# Reviewing a minibinder against an Arthromitus HTH_XRE protein

The starting design is a 75-residue minibinder built largely from β-strands, and the modelling cannot place it on its target with any confidence. That target is an HTH_XRE domain-containing protein from unclassified Candidatus Arthromitus, possibly just one domain of it. All structures and binding effects here are computational estimates that experiments would have to confirm.

Target sequence: MYDYDKLIDLVVEKRKEKGWYQYDLANAVYMNARIISRIESKRNVVKLDTFLLMLEALDCEIEIRPKKKF

Starting design: DSIIITRVADGEYDLEINLDVNGRRQVFRYKATAEDGSLKFRSSDGQDASLWFDGDELVLRVNDDLFPFDIKERN

This is the structural model for those sequences.
Amino acid sequence: MYDYDKLIDLVVEKRKEKGWYQYDLANAVYMNARIISRIESKRNVVKLDTFLLMLEALDCEIEIRPKKKF
Amino acid sequence: DSIIITRVADGEYDLEINLDVNGRRQVFRYKATAEDGSLKFRSSDGQDASLWFDGDELVLRVNDDLFPFDIKERN
């Protein structure tokens, strides 16, 4: 199970595994590299549609599950 | 229970929502559009629904009901 911070760390890990700089990911999702940097440093909370574009560019798939209560 | 999200075009997503209701698996499939950083779709009974990050939490809204979710990487 991943909380939001771990999801962002996963994006950073997958980008680095692909050999991409932040500007490479930014180009792939048609965003400014500064925005990618702020998302990865957790200064900005990413919007869901942007997050999904980043995952697709990195060939990542995720599964979403309801939170367990207790 | 899970939600699987697949992008099928710019701003268009397929949602597959799997629920375990009384020991029976029910699968609902919707087509969602991206609006203002949210995925929006219409539920089976015609109610408006949205999925988005509310702060650091993934939240599904169906009408006035909110359902928080966790995310797991698919292997």

Each candidate applies one or two replacements to the working design, the best so far, and is compared with it. Replacements always refer to binder residues.

## Strand 7 and the N-terminus

Carrying F69Y, the binder is predicted to attach to the target about as firmly as before. The replacement adds a hydroxyl to an aromatic ring on strand 7. Neither version settles into a reliable pose, so there are no contacts to interpret, and the starting design stays.

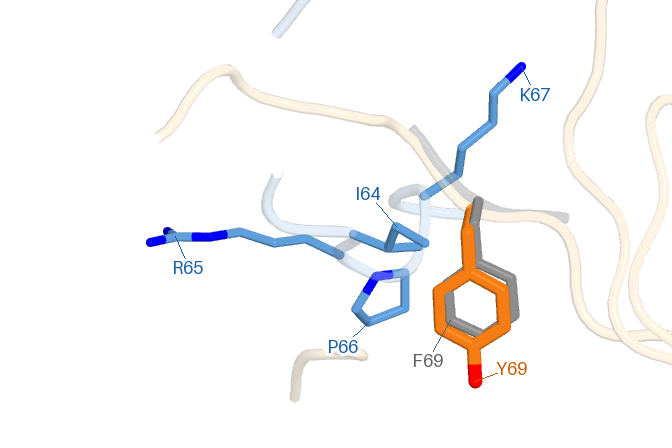
F69Y with target I64, R65, P66 and K67, showing the old side chain in gray, the new one in orange and target residues in blue. The close-ups each come from a single predicted structure, whose polar contacts are dashed; only those that persist from model to model count as bonds in the text.

The P68G variant should, by the modelling, bind about as well as the working design. Glycine frees the backbone of strand 7 where proline restrained it, but the placement remains uncertain, and proline is kept.

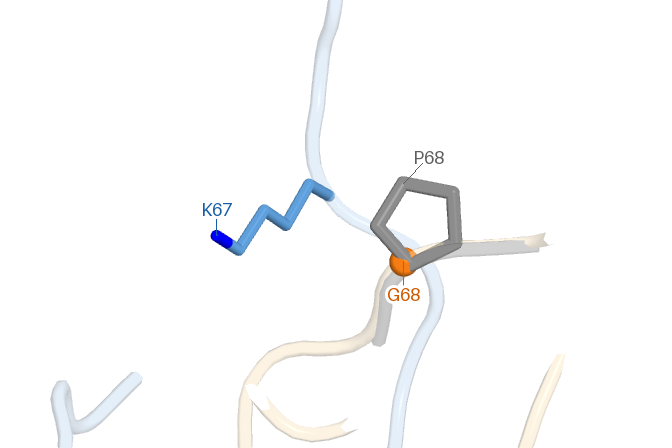
P68G with target K67.

Of the working design and the D1E/K72H variant, the better predicted binder is the variant. A defined pose appears. E1, in the N-terminal loop, rests against target P66, while H72 on strand 7 lies against target M1 and R65 and forms a backbone hydrogen bond with target E63. A mostly neutral histidine may suit the neighbouring arginine better than lysine does, though neither replacement is tested alone. Both enter the working design.

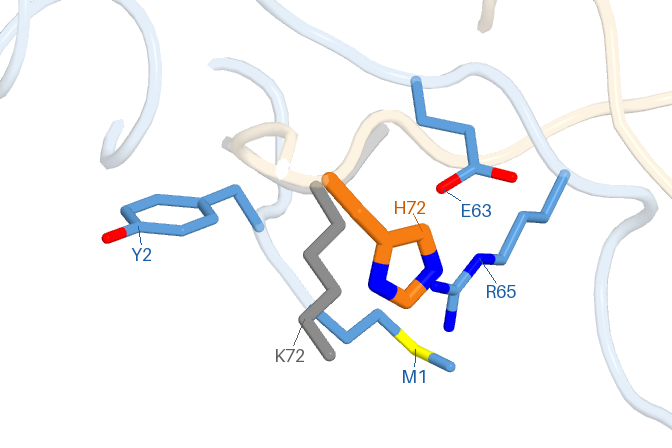
K72H with target M1, Y2, E63 and R65.

When the binder is changed by F69M, a large enhancement of binding is predicted. Methionine touches the same target residues as phenylalanine, I64, R65 and P66, and binder I3 even loses its packing against target I64, so the contacts alone do not explain the gain. Plausibly a flexible, unbranched side chain follows this surface better than a rigid ring. M69 is carried forward.

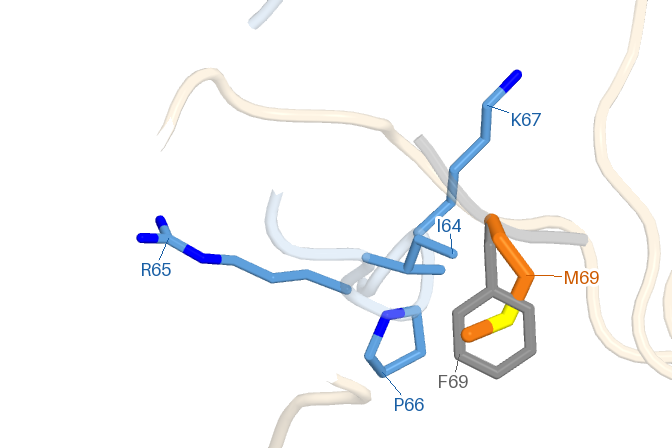
F69M with target I64, R65, P66 and K67.

## Strand 1 and its neighbours at the interface

In the I3R/A34L variant, the binder's predicted hold on the target is much weaker. I3 on strand 1 had a backbone hydrogen bond with target I64, and A34 on strand 3 sat against target D49; now the complex has no dependable pose at all. A charge beside a hydrophobic residue or extra bulk beside an aspartate could each be responsible. Neither replacement is kept.

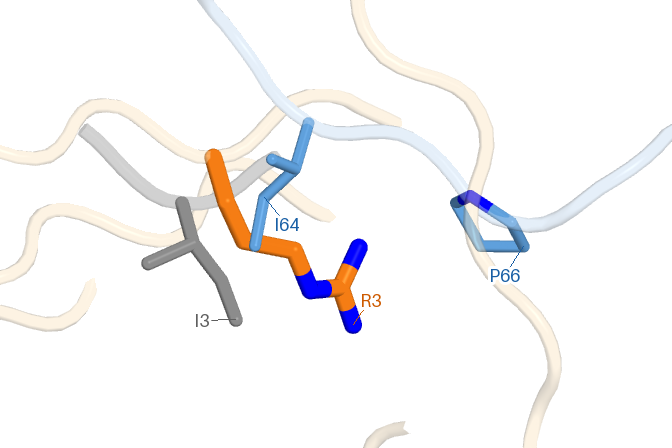
I3R with target I64 and P66.

The next candidate, F53W/R74Q, is predicted to be a far looser binder than the working design. F53 on strand 5 nestles among target Y4, V46, L48 and F51. Tryptophan reaches target L7 and K47 and hydrogen-bonds to the backbone of target V46, but binder L39 comes away from target L48. In the C-terminal loop, Q74 keeps the backbone bond to target E61 while giving up arginine's salt bridge to it and its contact with target E63. Crowding, lost charge or both may be the cause, and the pair is dropped.

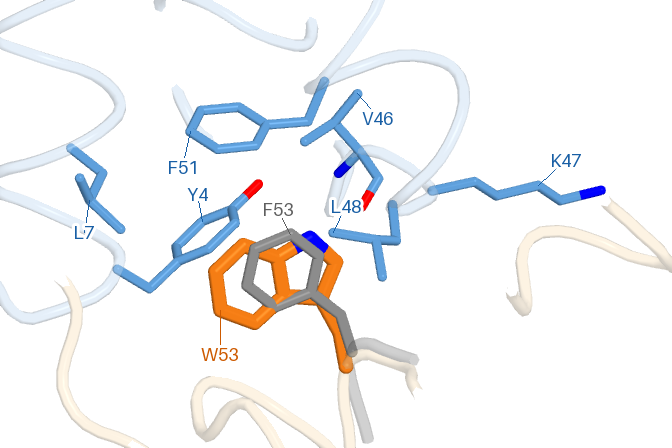
F53W with target Y4, L7, V46, K47, L48 and F51.

Carrying I3K/R74K, the binder is expected to attach much less firmly. K3 loses the backbone hydrogen bond with target I64 and only grazes target I62. K74 preserves arginine's packing and backbone bond, but not the salt bridge with target E61. New contacts from binder I4 and H72 do not compensate, and the candidate is set aside. Both candidates with a positive charge at position 3 fare badly, although each has a second replacement.

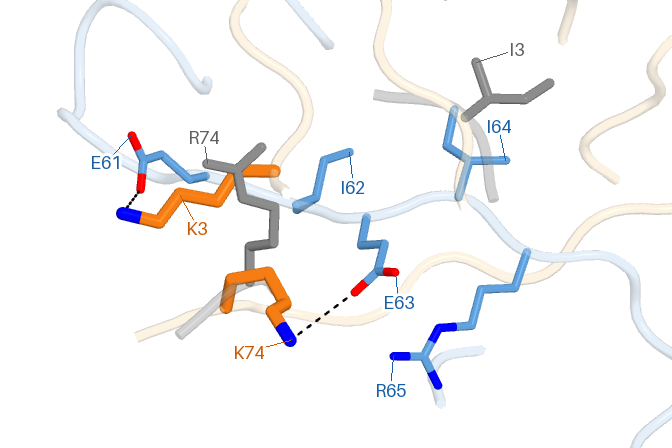
R74K and I3K with target E61, I62, E63, I64 and R65.

The I3Y variant should bind less tightly than the working design, according to the prediction. Tyrosine keeps the backbone bond with target I64 and adds packing against it, so the contacts offer no clear reason for the decline. Isoleucine, whose β-branched shape favors strands, may support this stretch better, and it stays.

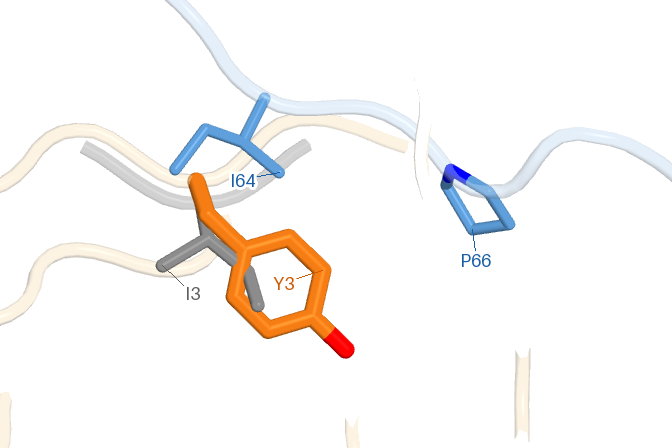
I3Y with target I64 and P66.

Between the working design and the I4Y/D70S variant, the prediction favors the variant. Binder I4 hardly reached target E63, whereas tyrosine lies against it and forms a hydrogen bond, a natural pairing of hydroxyl and carboxylate. On strand 7, S70 trades aspartate's salt bridge with target K67 for an additional hydrogen bond to the backbone of target R65.

Elsewhere, binder I3 regains its packing on target I64 and H72 bonds to the backbone of target M1, while R74 loses its salt bridge with target E61 and its contact with target E63. That salt bridge is evidently dispensable here. The two replacements are adopted together, with the credit undivided.

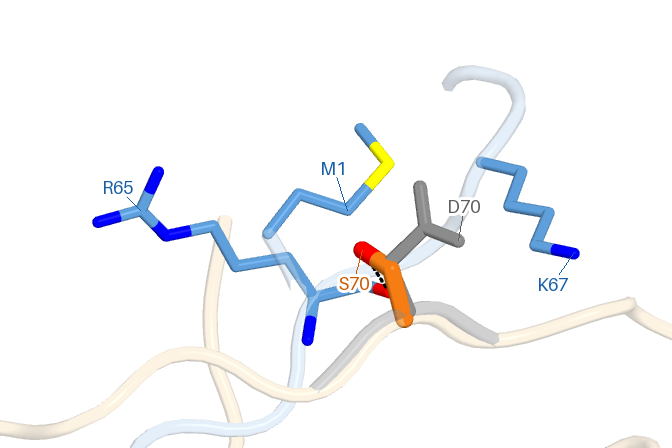
D70S with target M1, R65 and K67.

## Around the target's C-terminal tail

With the change D56K/M69Y, what follows in the prediction is a large impairment of binding. K56, in a loop, stays against target Y4 and gains a salt bridge with target D5. Y69 keeps the contacts with target I64, R65 and P66 but loses the one that M69 now makes with target F70. Binder L19 and L60 also lose target F70, and binder E1 parts from target K69. The ring may be displacing the target's tail, though the pair does not isolate it. The working design stands.

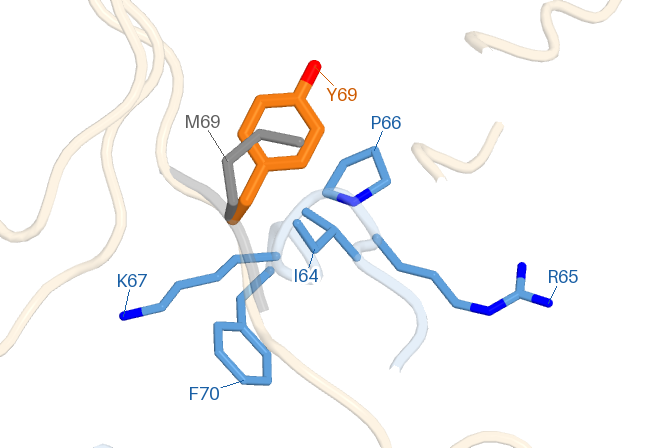
M69Y with target I64, R65, P66, K67 and F70.

In the S2V/M69Y variant, the computed hold on the target is much weaker. Y69 again misses target F70, as does binder L19. V2 on strand 1 touches target R65 as well as E63, while binder Y4 loses its hydrogen bond to target E63. The repeated pattern casts suspicion on tyrosine at 69, but valine could contribute too. Neither is retained.

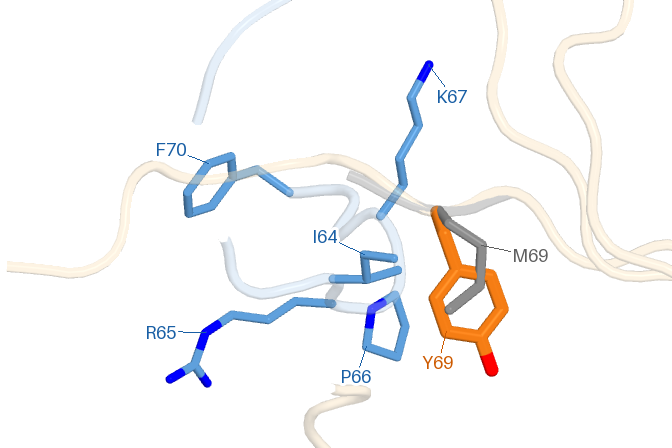
M69Y with target I64, R65, P66, K67 and F70.

The candidate F67L/E73I comes out as a looser predicted binder than the working design. Both positions lie on strand 7. The smaller L67 scarcely reaches target F70, against which phenylalanine packed, and binder L60 loses that contact too. I73 finds hydrophobic partners in target L7, L10 and C60, but forfeits glutamate's salt bridge with target K14, and binder I71 loses its backbone bond with target Y2. The new packing apparently does not repay these losses, so F67 and E73 remain.

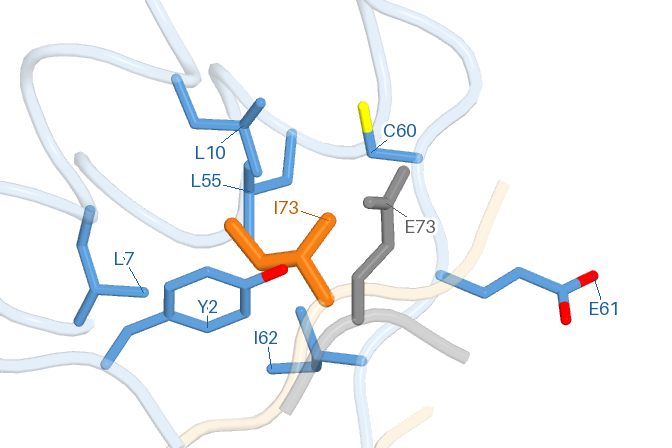
E73I with target Y2, L7, L10, C60 and I62.

## Near target K47, L48, M1 and R65

Carrying I3L/G37V, the binder is modelled as attaching less firmly. Leucine makes the same contacts with target I64 as isoleucine. In the loop at 37, glycine's backbone hydrogen bond with target L48 gives way to valine's contact with target K47, and nearby binder L39 loses target L52. Glycine may permit a close backbone approach that a branched residue prevents, although leucine's share is unknown. Despite a new salt bridge from binder D20 to target K69, the candidate is not adopted.

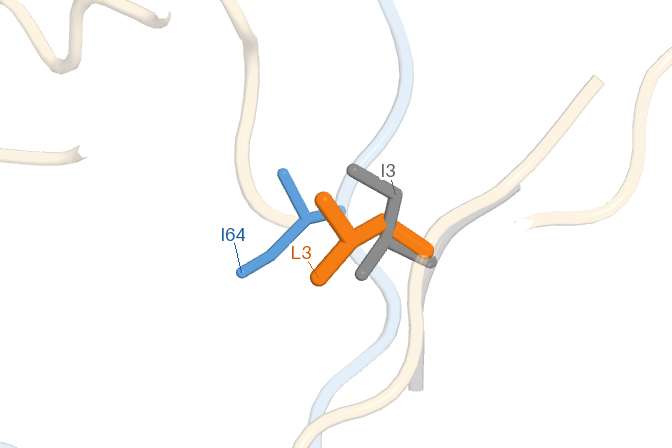
I3L with target I64.

The G37I/H72D variant should bind far less tightly than the working design, as computed. Like valine, I37 touches target K47 and lacks the backbone bond with target L48. D72 retains the hydrogen bonds to target M1 and E63 but no longer lies against target R65, despite their opposite charges. Binder E1, S2 and L19 each lose a contact as well. The loop, the missing ring at 72 or both could matter, and the pair is discarded.

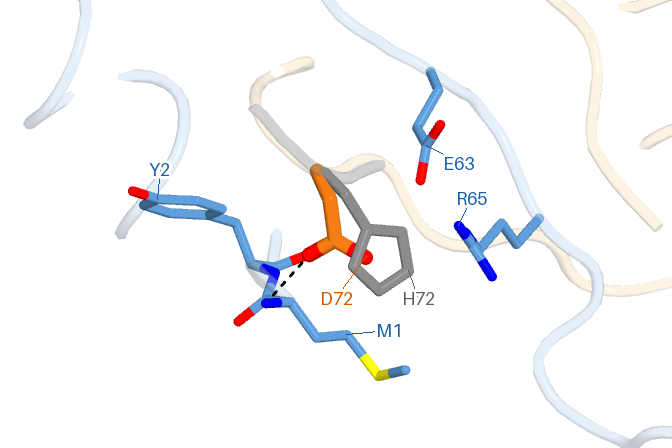
H72D with target M1, Y2, E63 and R65.

Of the working design and the D56K/H72F variant, the variant is predicted to bind better. K56 again forms a salt bridge with target D5, putting an opposite charge where aspartate offered a like one. F72 gives up histidine's hydrogen bond to the backbone of target M1, but keeps the packing on target M1 and R65 and the backbone bond with target E63. A flat hydrophobic ring plausibly suits those long side chains.

Binder S70 loses its extra bond to target R65, and binder E1 its contact with target K69. Both replacements join the working design, though neither can claim the gain alone. The result also strengthens the suspicion that M69Y caused the setback in D56K/M69Y.

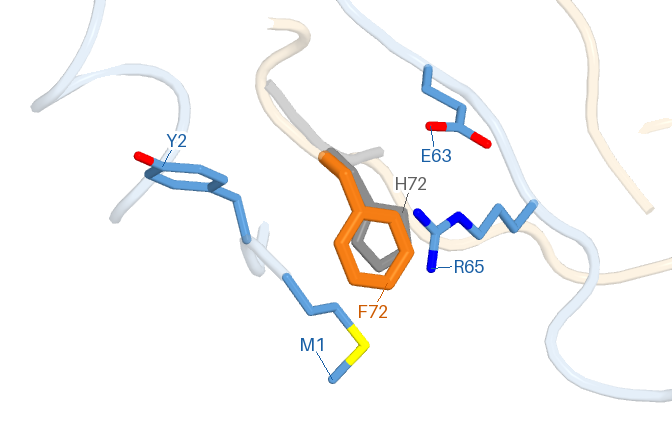
H72F with target M1, Y2, E63 and R65.

## The hydrophobic centre and the start of strand 1

The binder is next changed by L58F, and the predicted consequence is a severe impairment of binding. On strand 6, both side chains contact target L48 and I64, and binder F53 even gains target L7. Nothing in the contacts accounts for the drop; the ring may simply be too bulky for a space that leucine fills well. L58 stays.

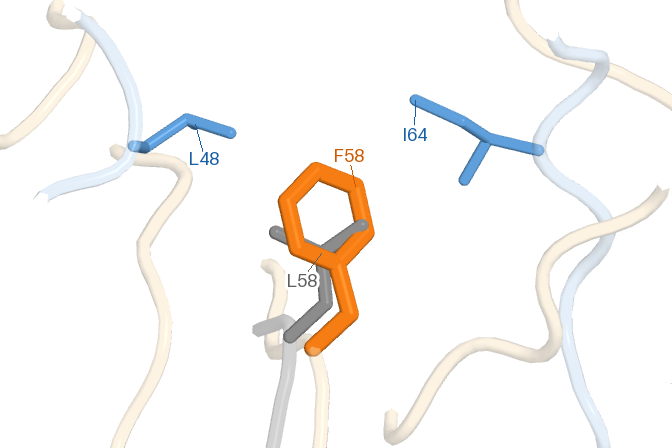
L58F with target L48 and I64.

In the E1D/F53Y variant, the hold on the target is expected to be much weaker. D1 exchanges glutamate's hydrogen bond to the backbone of target F70 for packing on that residue and a salt bridge with target K69. Y53 keeps all of phenylalanine's partners and adds target L7, but brings a hydroxyl into a largely nonpolar patch. Tyrosine and tryptophan are both larger and more polar than phenylalanine, which may be a shared liability, though neither is tested alone. The candidate is rejected.

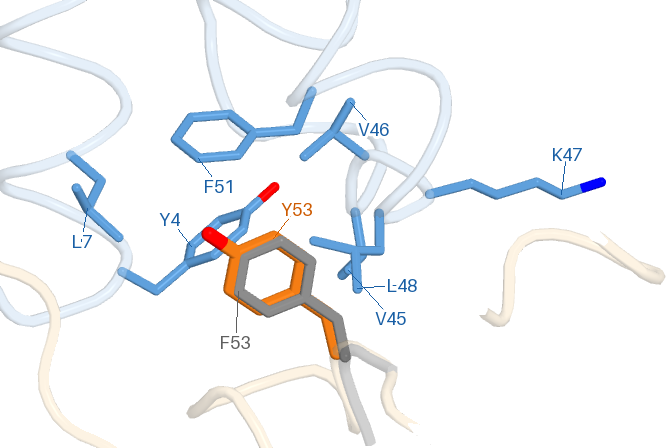
F53Y with target Y4, L7, V46, L48 and F51.

The S2T candidate is predicted to be a much looser binder than the working design. One added methyl group brings contact with target R65, while binder Y4 loses its hydrogen bond to target E63 and binder L19 and L60 lose target F70. Binder R74 recovers its salt bridge with target E61, to no avail. The likeness to the S2V candidate suggests that β-branching here shifts the interface. Serine is kept.

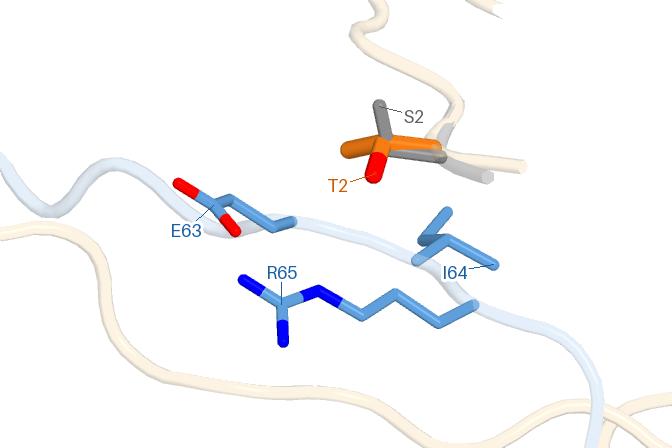
S2T with target E63, I64 and R65.

Carrying S2D, the binder is predicted to attach with about equal firmness. Aspartate stays against target E63 despite their like charges, and it is not β-branched. Binder M69 exchanges target R65 for F70, and binder L66 and F67 pick up target K68, which may offset any repulsion. Shape seems to matter more than charge at this position. With no gain, serine remains.

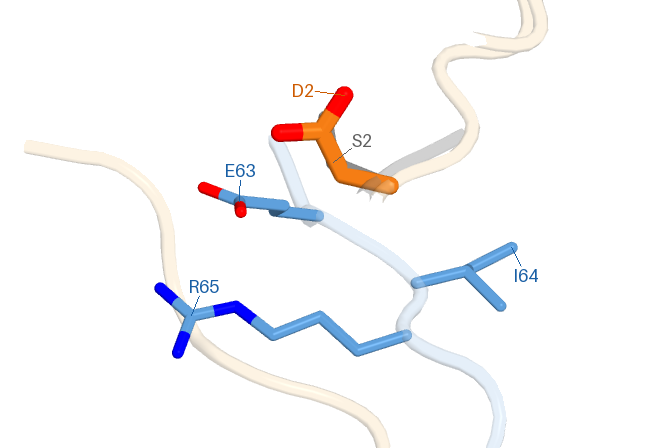
S2D with target E63, I64 and R65.

## What the target asks of a binder

The best design overall carries D1E/I4Y/D56K/F69M/D70S/K72F. It has a confidently modelled interface and is predicted to bind far better than the starting design.

Final design: ESIYITRVADGEYDLEINLDVNGRRQVFRYKATAEDGSLKFRSSDGQDASLWFDGKELVLRVNDDLFPMSIFERN

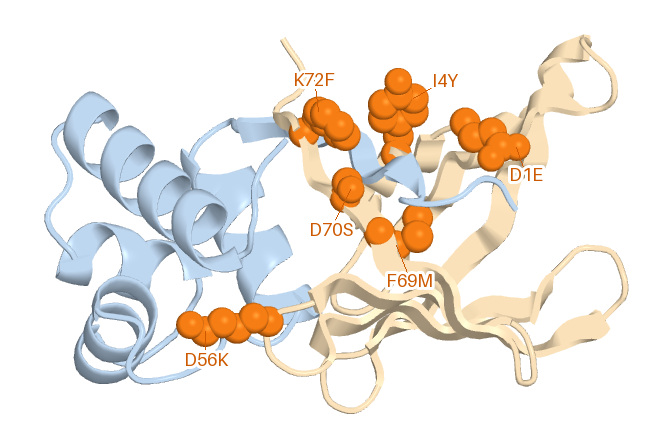
The whole final complex, with the target in pale blue, the binder in pale orange and side chains that differ from the start as orange spheres.

The predictions favor a binder that pairs backbone to backbone with the target's C-terminal strand and the loop after it. Binder I3 bonds to target I64, while binder P68, S70, F72 and R74 bond to target K67, R65, E63 and E61, respectively. Binder I71 adds a bond to target Y2, and G37 one to target L48.

Around this framework, they favor hydrophobic side chains of closely matched size. Methionine at binder 69, against target I64 to P66, gives the only gain traced to a single replacement. Binder L58 meets target L48 and I64, binder F53 sits among target Y4, V46, L48 and F51, and binder L19, L60 and F67 gather around target F70. Binder I5, Y13, L39 and L51 cover target L48 and L52, though these positions are untested.

At the edges, the favored design has glutamate at 1 by target P66, tyrosine at 4 for target E63, and a ring at 72 against target M1 and R65. Its salt bridges join binder R7, K56, E57 and E73 to target E56, D5, K67 and K14, respectively, although none is tested in isolation.

The clearest things to avoid are threonine at binder 2, tyrosine at 3 and phenylalanine at 58. Paired replacements also argue, less certainly, against positive charge at 3, branched residues at 37, larger rings at 53 and tyrosine at 69. Extra contacts often accompany weaker predicted binding, so the predictions favor preserving the backbone pairing and the fit around target L48 and F70 over adding bulk.